Engineer: The target is uroporphyrin-III C-methyltransferase, and the site is a pair of helical stretches with the loop between them. The binder is a 94-residue minibinder.

Target sequence: MGKLLWKRVYDLPEKGDGFRILADRLWPRGISKEKACISEWAKEITPSSGLRQAYHRSEIDYKTFSELYAKELVQNPCTKDFTDKIKAELKNRNVTVLYANKDVEQSHIPVLQRFIEKVLNG

Starting binder sequence: SEDLLQEALDLTGGGEPEVLVRVLRRLRERFVRKLGSDPEFERTYERLARRIRESKKDYSLPVIVLGIGLKRGKSKEAVVKAFKRSFERVEAEQ

Backbone model:
Amino acid sequence: MGKLLWKRVYDLPEKGDGFRILADRLWPRGISKEKACISEWAKEITPSSGLRQAYHRSEIDYKTFSELYAKELVQNPCTKDFTDKIKAELKNRNVTVLYANKDVEQSHIPVLQRFIEKVLNG
Amino acid sequence: SEDLLQEALDLTGGGEPEVLVRVLRRLRERFVRKLGSDPEFERTYERLARRIRESKKDYSLPVIVLGIGLKRGKSKEAVVKAFKRSFERVEAEQ
């Protein structure tokens, strides 16, 4: 079984990254698709436009953003296909989830990580 | 007041439409009491209440945004702008 890894999209791709999934709604600034070497762009499981903008504009705090995003993941019809894809790839190689945000602890990534880990352990 | 915000948070993702409409109506009453009437706010409130009843889409976010704006003591203009924008974003989503 491969490992689930987490890394910034701006870090150099490595052989051990395996299947590389970008988990951002918008394409990262300053990097081409060729250089990013992503295997899949999973924008459909990222926070909704409304939720992301409310947080960006400071209309909600991070605690509220995190709670609402976790509920979006449960309700999103794309979530099962996303987690099934990760499970399938982990049978053969590492899976690396990529993100652009430097300030990872204030992003959607901790929420997504806890969600995926819960699904993988169930 | 904190109860209304928590109710909206609890309703996210599966709450009854009429319960969310009731929370929204109580927040509208609070808006009028604290900030006075505003035609743009009233139009947005009426449209949102209708959409909550008519659609299976989750409209809790604009209700939560309204509650937070009122709790923070934001200006009338700031509250209306945030409320309207959050509603429009949810409306536009697939």
């Amino acid at each position: 079984m491969g490992k689930l890894l987490w890394k910034r999209v701006y870090d150099l791709p490595e052989k051990g990254d395996g299947f590389r999934i970008l988990a951002d709604r918008l394409w990262p600034r300053g990097i081409s698709k060729e250089k990013a070497c992503i295997s899949e762009w999973a924008k459909e499981i990222t926070p909704s436009s409304g939720l992301r903008q409310a947080y960006h504009r400071s209309e909600i705090d991070y605690k509220t953003f995190s709670e609402l995003y976790a509920k979006e993941l449960v309700q999103n019809p794309c979530t099962k296909d996303f987690t099934d894809k990760i499970k399938a790839e982990l049978k053969n190689r590492n899976v690396t989830v990529l993100y652009a945000n430097k300030d990872v602890e204030q992003s959607h990534i901790p929420v997504l990580q806890r969600f995926i880990e819960k699904v993988l352990n169930g | 007041s904190e109860d209304l915000l928590q109710e909206a948070l609890d309703l996210t993702g599966g709450g009854e439409p009429e319960v969310l409409v009731r929370v929204l109506r109580r927040l509208r009453e609070r808006f009028v009491r604290k900030l006075g009437s505003d035609p743009e706010f009233e139009r947005t409130y009426e449209r949102l209440a209708r959409r909550i009843r008519e659609s299976k889409k989750d409209y809790s976010l604009p209700v939560i945004v309204l509650g937070i704006g009122l709790k923070r003591g934001k200006s009338k203009e700031a509250v209306v702008k945030a409320f309207k924008r959050s509603f429009e974003r949810v409306e536009a989503e697939q």

Analyst: Every structure and binding outcome here is computed, and none is measured. Each trial is compared with the parent, meaning the best design so far.

Engineer: Trial 1 combines I64F, A82N and R89H. Binder Ile64 rests on target Leu68, and Ala82 on target Glu59. Binder Arg89 lies against target Gly50 and Gln53, hydrogen-bonding to the latter. Can this variant out-bind the parent?

Analyst: No, it is predicted to fall far short. It has no reliable bound position, so contacts cannot show which mutation is responsible.

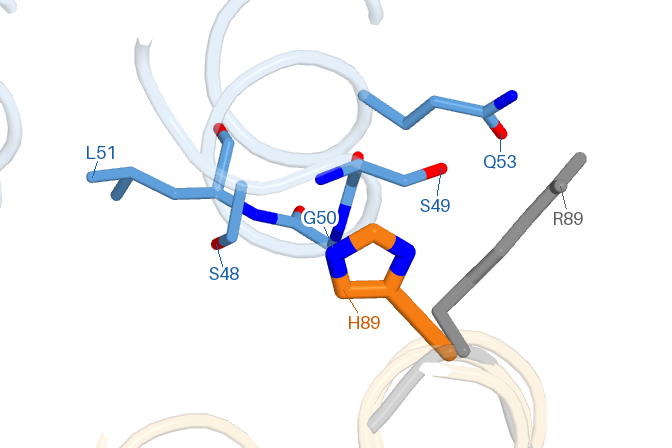
R89H overlaid on the parent's pose near target Gly50 and Gln53, with the old side chain gray, the new one orange and target residues blue. Here and below, any dashes link polar atoms that lie close in one sampled model; a bond that most other predictions lack is treated as absent in the text.

Engineer: Trial 2 is I64V alone, at the helix 4 residue that meets target Leu68. Does the variant hold the target more tightly?

Analyst: Seemingly not; its predicted grip loosens, and its placement is uncertain. Valine keeps isoleucine's branching but is one carbon shorter, so it may reach the target leucine less well.

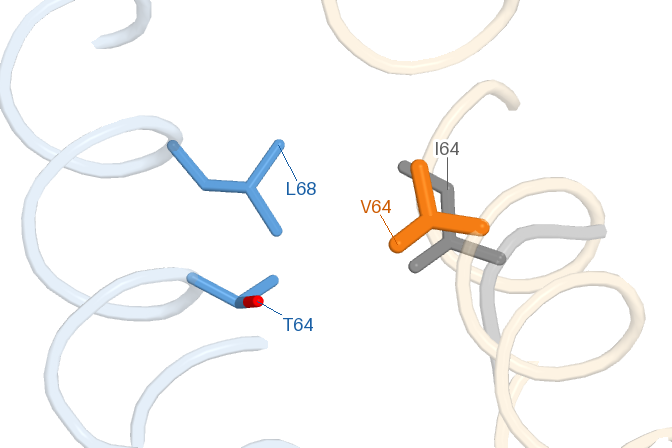
I64V beside target Thr64 and Leu68.

Engineer: Trial 3 is L61I. Binder Leu61, also in helix 4, sits against target Gly50. Is this likely to harm binding or help it?

Analyst: It is predicted to harm it, and no dependable pose emerges. Glycine lets a partner approach the backbone closely, and moving the side chain's branch point may spoil that fit.

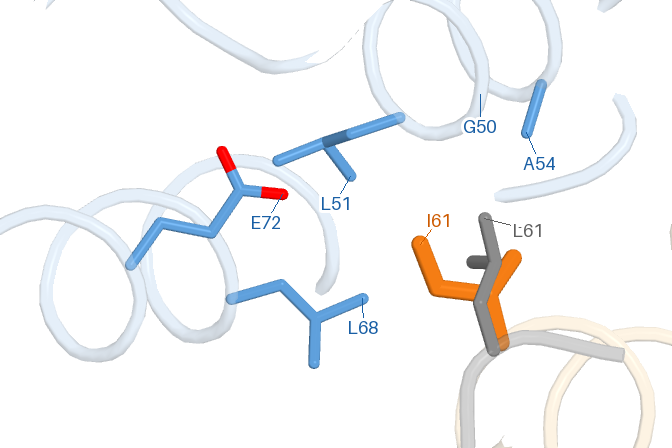
L61I with target Gly50, Leu51 and Ala54.

Engineer: Trial 4 makes I64Q, R85A and E93L. Binder Ile64 touches target Leu68, and Arg85 lies against the similarly charged target Arg57. Binder Glu93 hydrogen-bonds to the backbone of target Ser49 and Gly50. What's the likely effect?

Analyst: A predicted loss in binding, with no settled pose. A polar glutamine facing leucine could contribute, but the three effects cannot be separated.

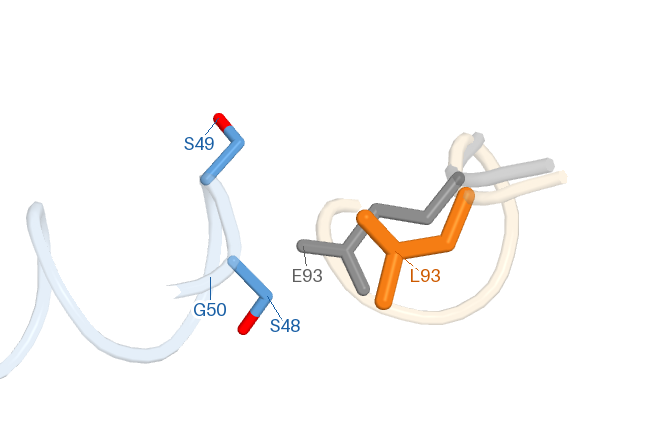
E93L overlaid on the parent's pose near target Ser48, Ser49 and Gly50.

Engineer: Trial 5, I64K, replaces the isoleucine on target Leu68 with lysine. I'm curious whether that leaves the target bound more firmly.

Analyst: No, far less firmly in the prediction, and the binder cannot be placed reliably. Burying a charge against leucine would sacrifice hydration for little return, which probably explains it.

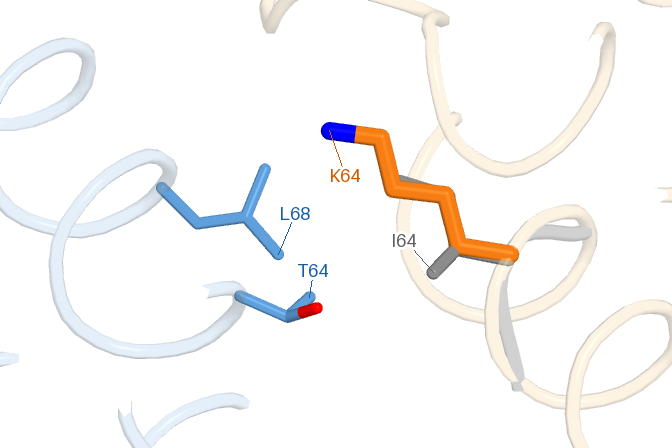
I64K overlaid on the parent's pose beside target Thr64 and Leu68.

Engineer: Trial 6 combines L9M, G13D and E93I. Binder Leu9 makes a backbone hydrogen bond to target Lys71, Gly13 grazes target Gln75, and Glu93 bonds to the target backbone at Ser49 and Gly50. Is the variant predicted to bind more strongly?

Analyst: No, it appears to bind much more weakly. There is no trustworthy pose to explain why.

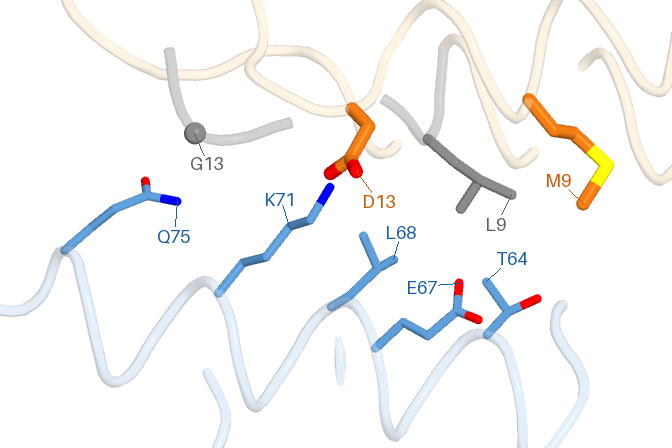
L9M and G13D overlaid on the parent's pose near target Glu67, Leu68, Lys71 and Gln75.

Engineer: Trial 7 makes D10E, I64S and R85K. Binder Asp10 brushes target Lys71, while binder Ile64 and Arg85 meet target Leu68 and Arg57, respectively. Can this variant out-bind the parent?

Analyst: No, it is predicted to fall far short, with its position unresolved. Two mutations preserve charge, making the loss of hydrophobic bulk at binder position 64 a suspect, though this trial does not isolate it.

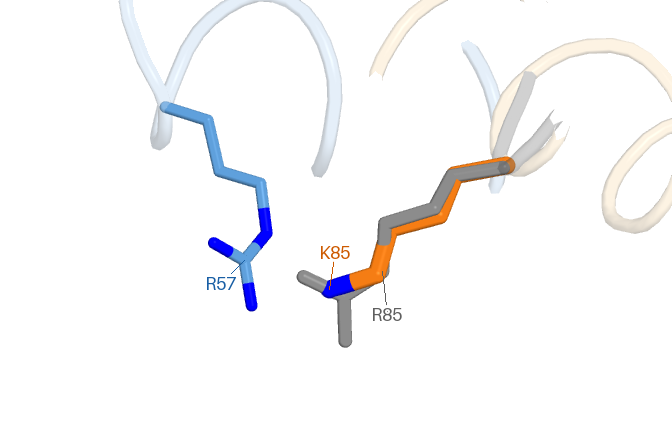
R85K overlaid on the parent's pose beside target Arg57.

Engineer: Trial 8 is L9I, in helix 1, where the leucine has that backbone hydrogen bond to target Lys71. Does the variant hold on more tightly?

Analyst: Seemingly yes; predicted binding improves. Binder Ile9 now nestles against target Glu67. Isoleucine branches nearer the backbone, which may fit the carbon stem of that glutamate better. L9I is carried forward into the new parent.

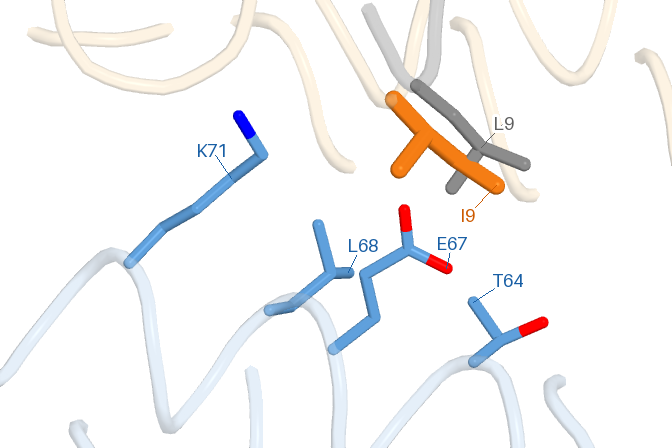
L9I with target Thr64, Glu67, Leu68 and Lys71.

Engineer: Trial 9 combines I9M, I64L and I68R. Binder Ile9 touches target Glu67, Ile64 touches target Leu68, and Ile68 touches target Ile60 and Thr64. Is this likely to be harmful or beneficial?

Analyst: Very harmful, by the prediction, and no clear bound arrangement remains. Reshaping three hydrophobic contacts while adding a charge may disrupt the fit, but no single mutation can be blamed.

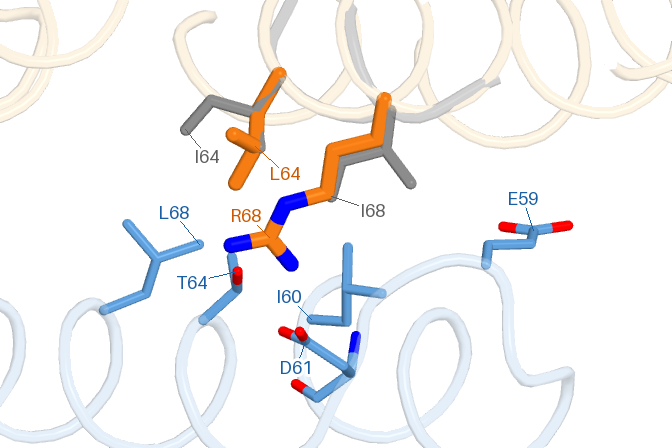
I68R and I64L overlaid on the parent's pose near target Ile60, Thr64 and Leu68.

Engineer: Trial 10 is I68S alone, replacing the helix 4 isoleucine that lies on target Ile60 and Thr64. What's the likely effect?

Analyst: A predicted gain in binding. Binder Ser68 still touches target Ile60 and hydrogen-bonds to the backbone of target Glu59. Binder Arg72 gains both of those contacts too, and Ile9 reaches target Leu68, although Glu93 loses its bond to target Gly50. A small polar side chain probably lets the helix settle against the target loop's exposed backbone. I68S joins the parent.

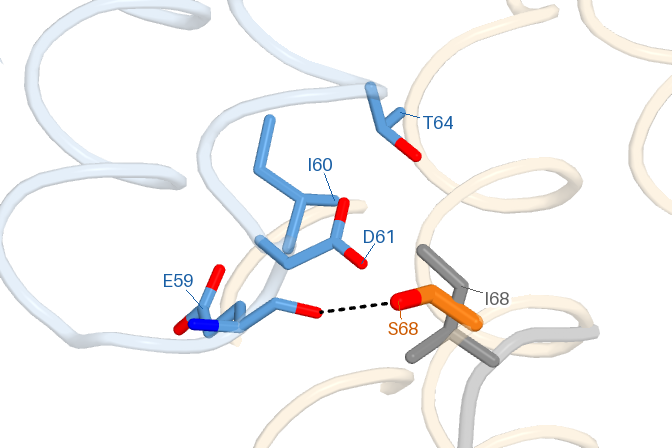
I68S with target Glu59, Ile60, Asp61 and Thr64.

Engineer: Trial 11 is V19A. Binder Val19, in helix 2, has no consistent contact with the target. Does this leave the target bound more firmly?

Analyst: No, about as firmly in the prediction. The alanine makes no lasting contact either, which may be why little changes. The parent keeps Val19.

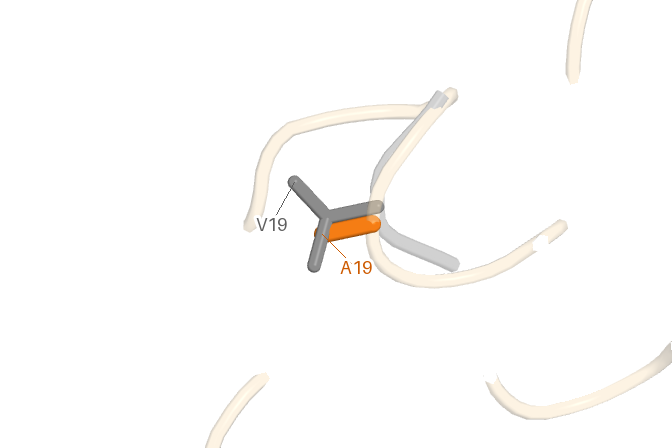
V19A, with no target residue close enough to draw.

Engineer: Trial 12 is I64S by itself, again at the contact with target Leu68. Is this variant predicted to bind more strongly?

Analyst: No, it appears to bind far more weakly. The serine only skims target Ile60, Thr64 and Leu68. Binder Gln6 loses a hydrogen bond to target Glu67, and Ile9 comes off target Glu67 and Leu68. Target Lys71 gains a salt bridge to binder Asp58 and a hydrogen bond to binder Ser60, apparently without compensating. This suggests binder Ile64 also helps keep helix 1 seated.

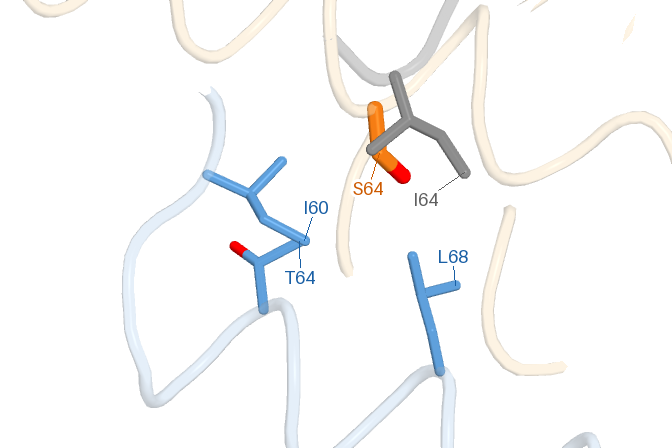
I64S with target Ile60, Thr64 and Leu68.

Engineer: Trial 13 makes Q6Y, R85S and R89P. Binder Gln6 hydrogen-bonds to target Glu67, and both arginines are near target Arg57. In this parent, Arg89 also touches target Gln53 and forms a salt bridge with target Glu59. Can the variant out-bind it?

Analyst: No, it is predicted to fall far short. Binder Tyr6 just brushes target Lys63, Ser85 hydrogen-bonds to target Arg57 and Glu59, and Pro89 sits on target Gly50. Binder Ile9 leaves target Glu67 and Leu68, and Val65 leaves target Glu59. The lost contacts and proline's tendency to disrupt helices could each contribute.

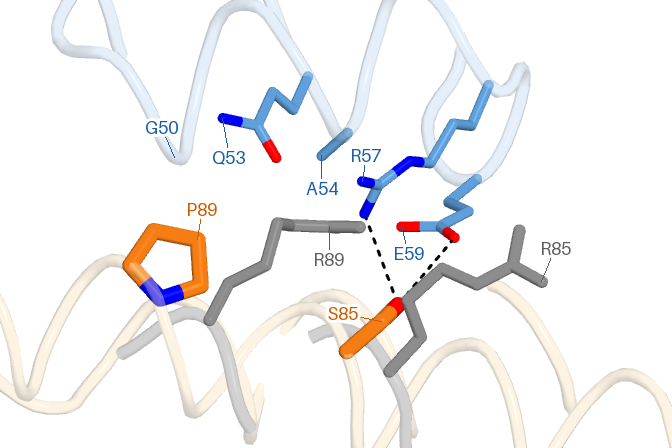
R89P and R85S with target Gly50, Gln53, Arg57 and Glu59.

Engineer: Trial 14 combines K34R, V65I and R85Q. Binder Lys34 has no stable target contact, Val65 rests on target Glu59, and Arg85 lies against target Arg57. Does the variant hold on more tightly?

Analyst: Seemingly yes; its predicted grip tightens. Binder Arg34 likewise has no stable contact, Ile65 stays on target Glu59, and Gln85 only grazes target Arg57 and Glu59. Binder Arg89 loses contact with target Gln53. Less charge repulsion or fuller packing by isoleucine could explain the gain, but neither is isolated. All three mutations enter the parent.

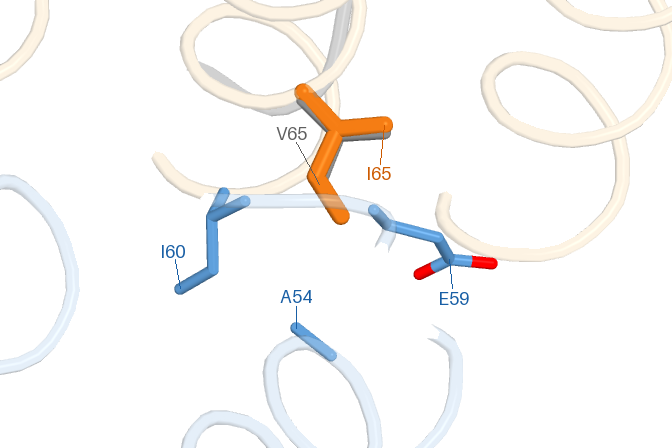
V65I with target Ala54, Glu59 and Ile60.

Engineer: Trial 15 is I9R. Binder Ile9 now lies across target Thr64, Glu67 and Leu68. Is this likely to hurt binding or help it?

Analyst: It is predicted to hurt greatly, leaving no reliable pose. A long, charged arginine probably cannot reproduce isoleucine's compact hydrophobic fit, even with a glutamate nearby.

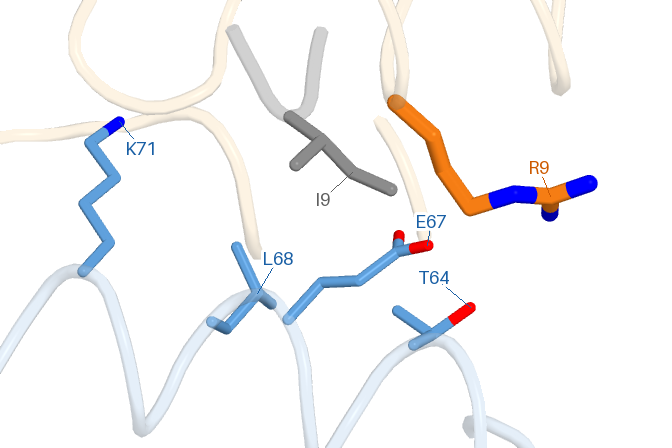
I9R with target Thr64, Glu67, Leu68 and Lys71.

Engineer: Trial 16 combines I9R, D10E and R89N. Binder Ile9 covers that same patch, and Asp10 is near the like-charged target Glu67. Binder Arg89 pairs with target Glu59 close to target Arg57. I'm curious whether the target ends up bound more firmly.

Analyst: No, predicted binding is far less firm. Binder Arg9 forms a salt bridge with target Glu67, touches and hydrogen-bonds to target Thr64, and makes a backbone hydrogen bond to target Lys71, but it approaches the positive target Lys63. Binder Glu10 and Asn89 make only glancing contacts.

The salt bridge to target Glu59 is gone. So are the binder's hydrogen bonds from Gln6 to target Glu67 and from Arg72 to the target Glu59 backbone, along with its Leu61 contact with target Ala54. The new polar contacts seem not to repay these losses.

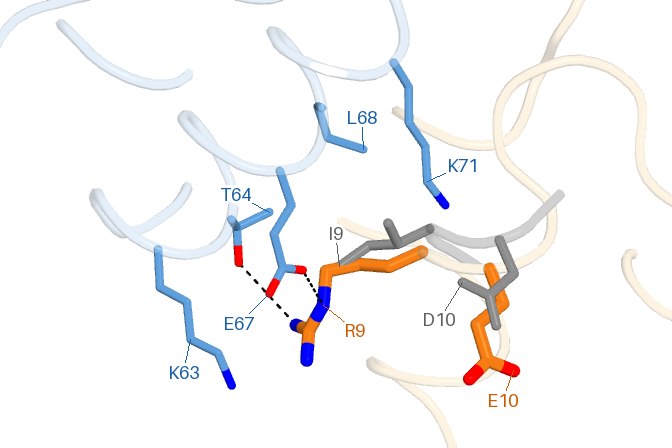
I9R and D10E with target Lys63, Thr64, Glu67 and Lys71.

Engineer: Which design is best overall?

Analyst: The trial 14 variant, carrying L9I, K34R, V65I, I68S and R85Q. It is predicted to bind far better than the start, with a confidently modelled interface.

Final binder sequence: SEDLLQEAIDLTGGGEPEVLVRVLRRLRERFVRRLGSDPEFERTYERLARRIRESKKDYSLPVIILGSGLKRGKSKEAVVKAFKQSFERVEAEQ

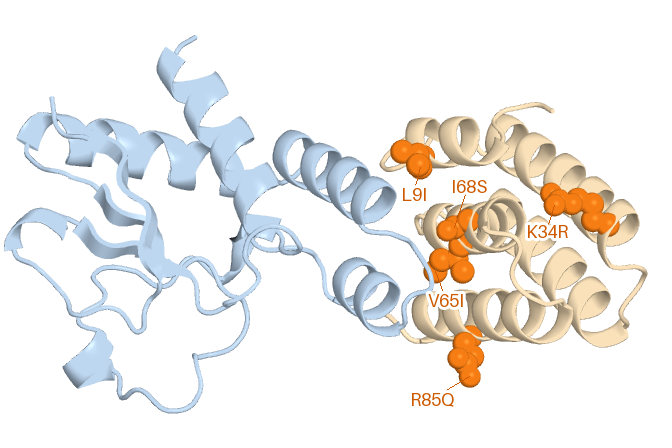
The whole final complex, with the target pale blue, the binder pale orange and side chains that differ from the start as orange spheres.

Engineer: What does this target want from a binder?

Analyst: The predictions favor isoleucines at binder positions 9 and 64, both meeting target Leu68, and leucine at 61 against target Gly50 and Ala54. Shape appears to matter, since isoleucine beats leucine at 9 but loses to it at 61. Binder Gln6 and Thr12 add hydrogen bonds to target Glu67 and Gln75, respectively.

At the target loop, they favor a small polar serine at binder position 68, with binder Arg72 alongside, both bonding to the loop's backbone. Binder Ile65 and Ala82 rest against target Glu59, while binder Arg89 supplies an opposite charge. Neutral glutamine at binder position 85 may suit target Arg57, though its support, like that for Ile65, comes only from a combined trial.

The predictions argue against shrinking or charging binder position 64, and against arginine at 9. Every variant replacing binder Arg89 also fares much worse, but always alongside other mutations, so that warning is less certain.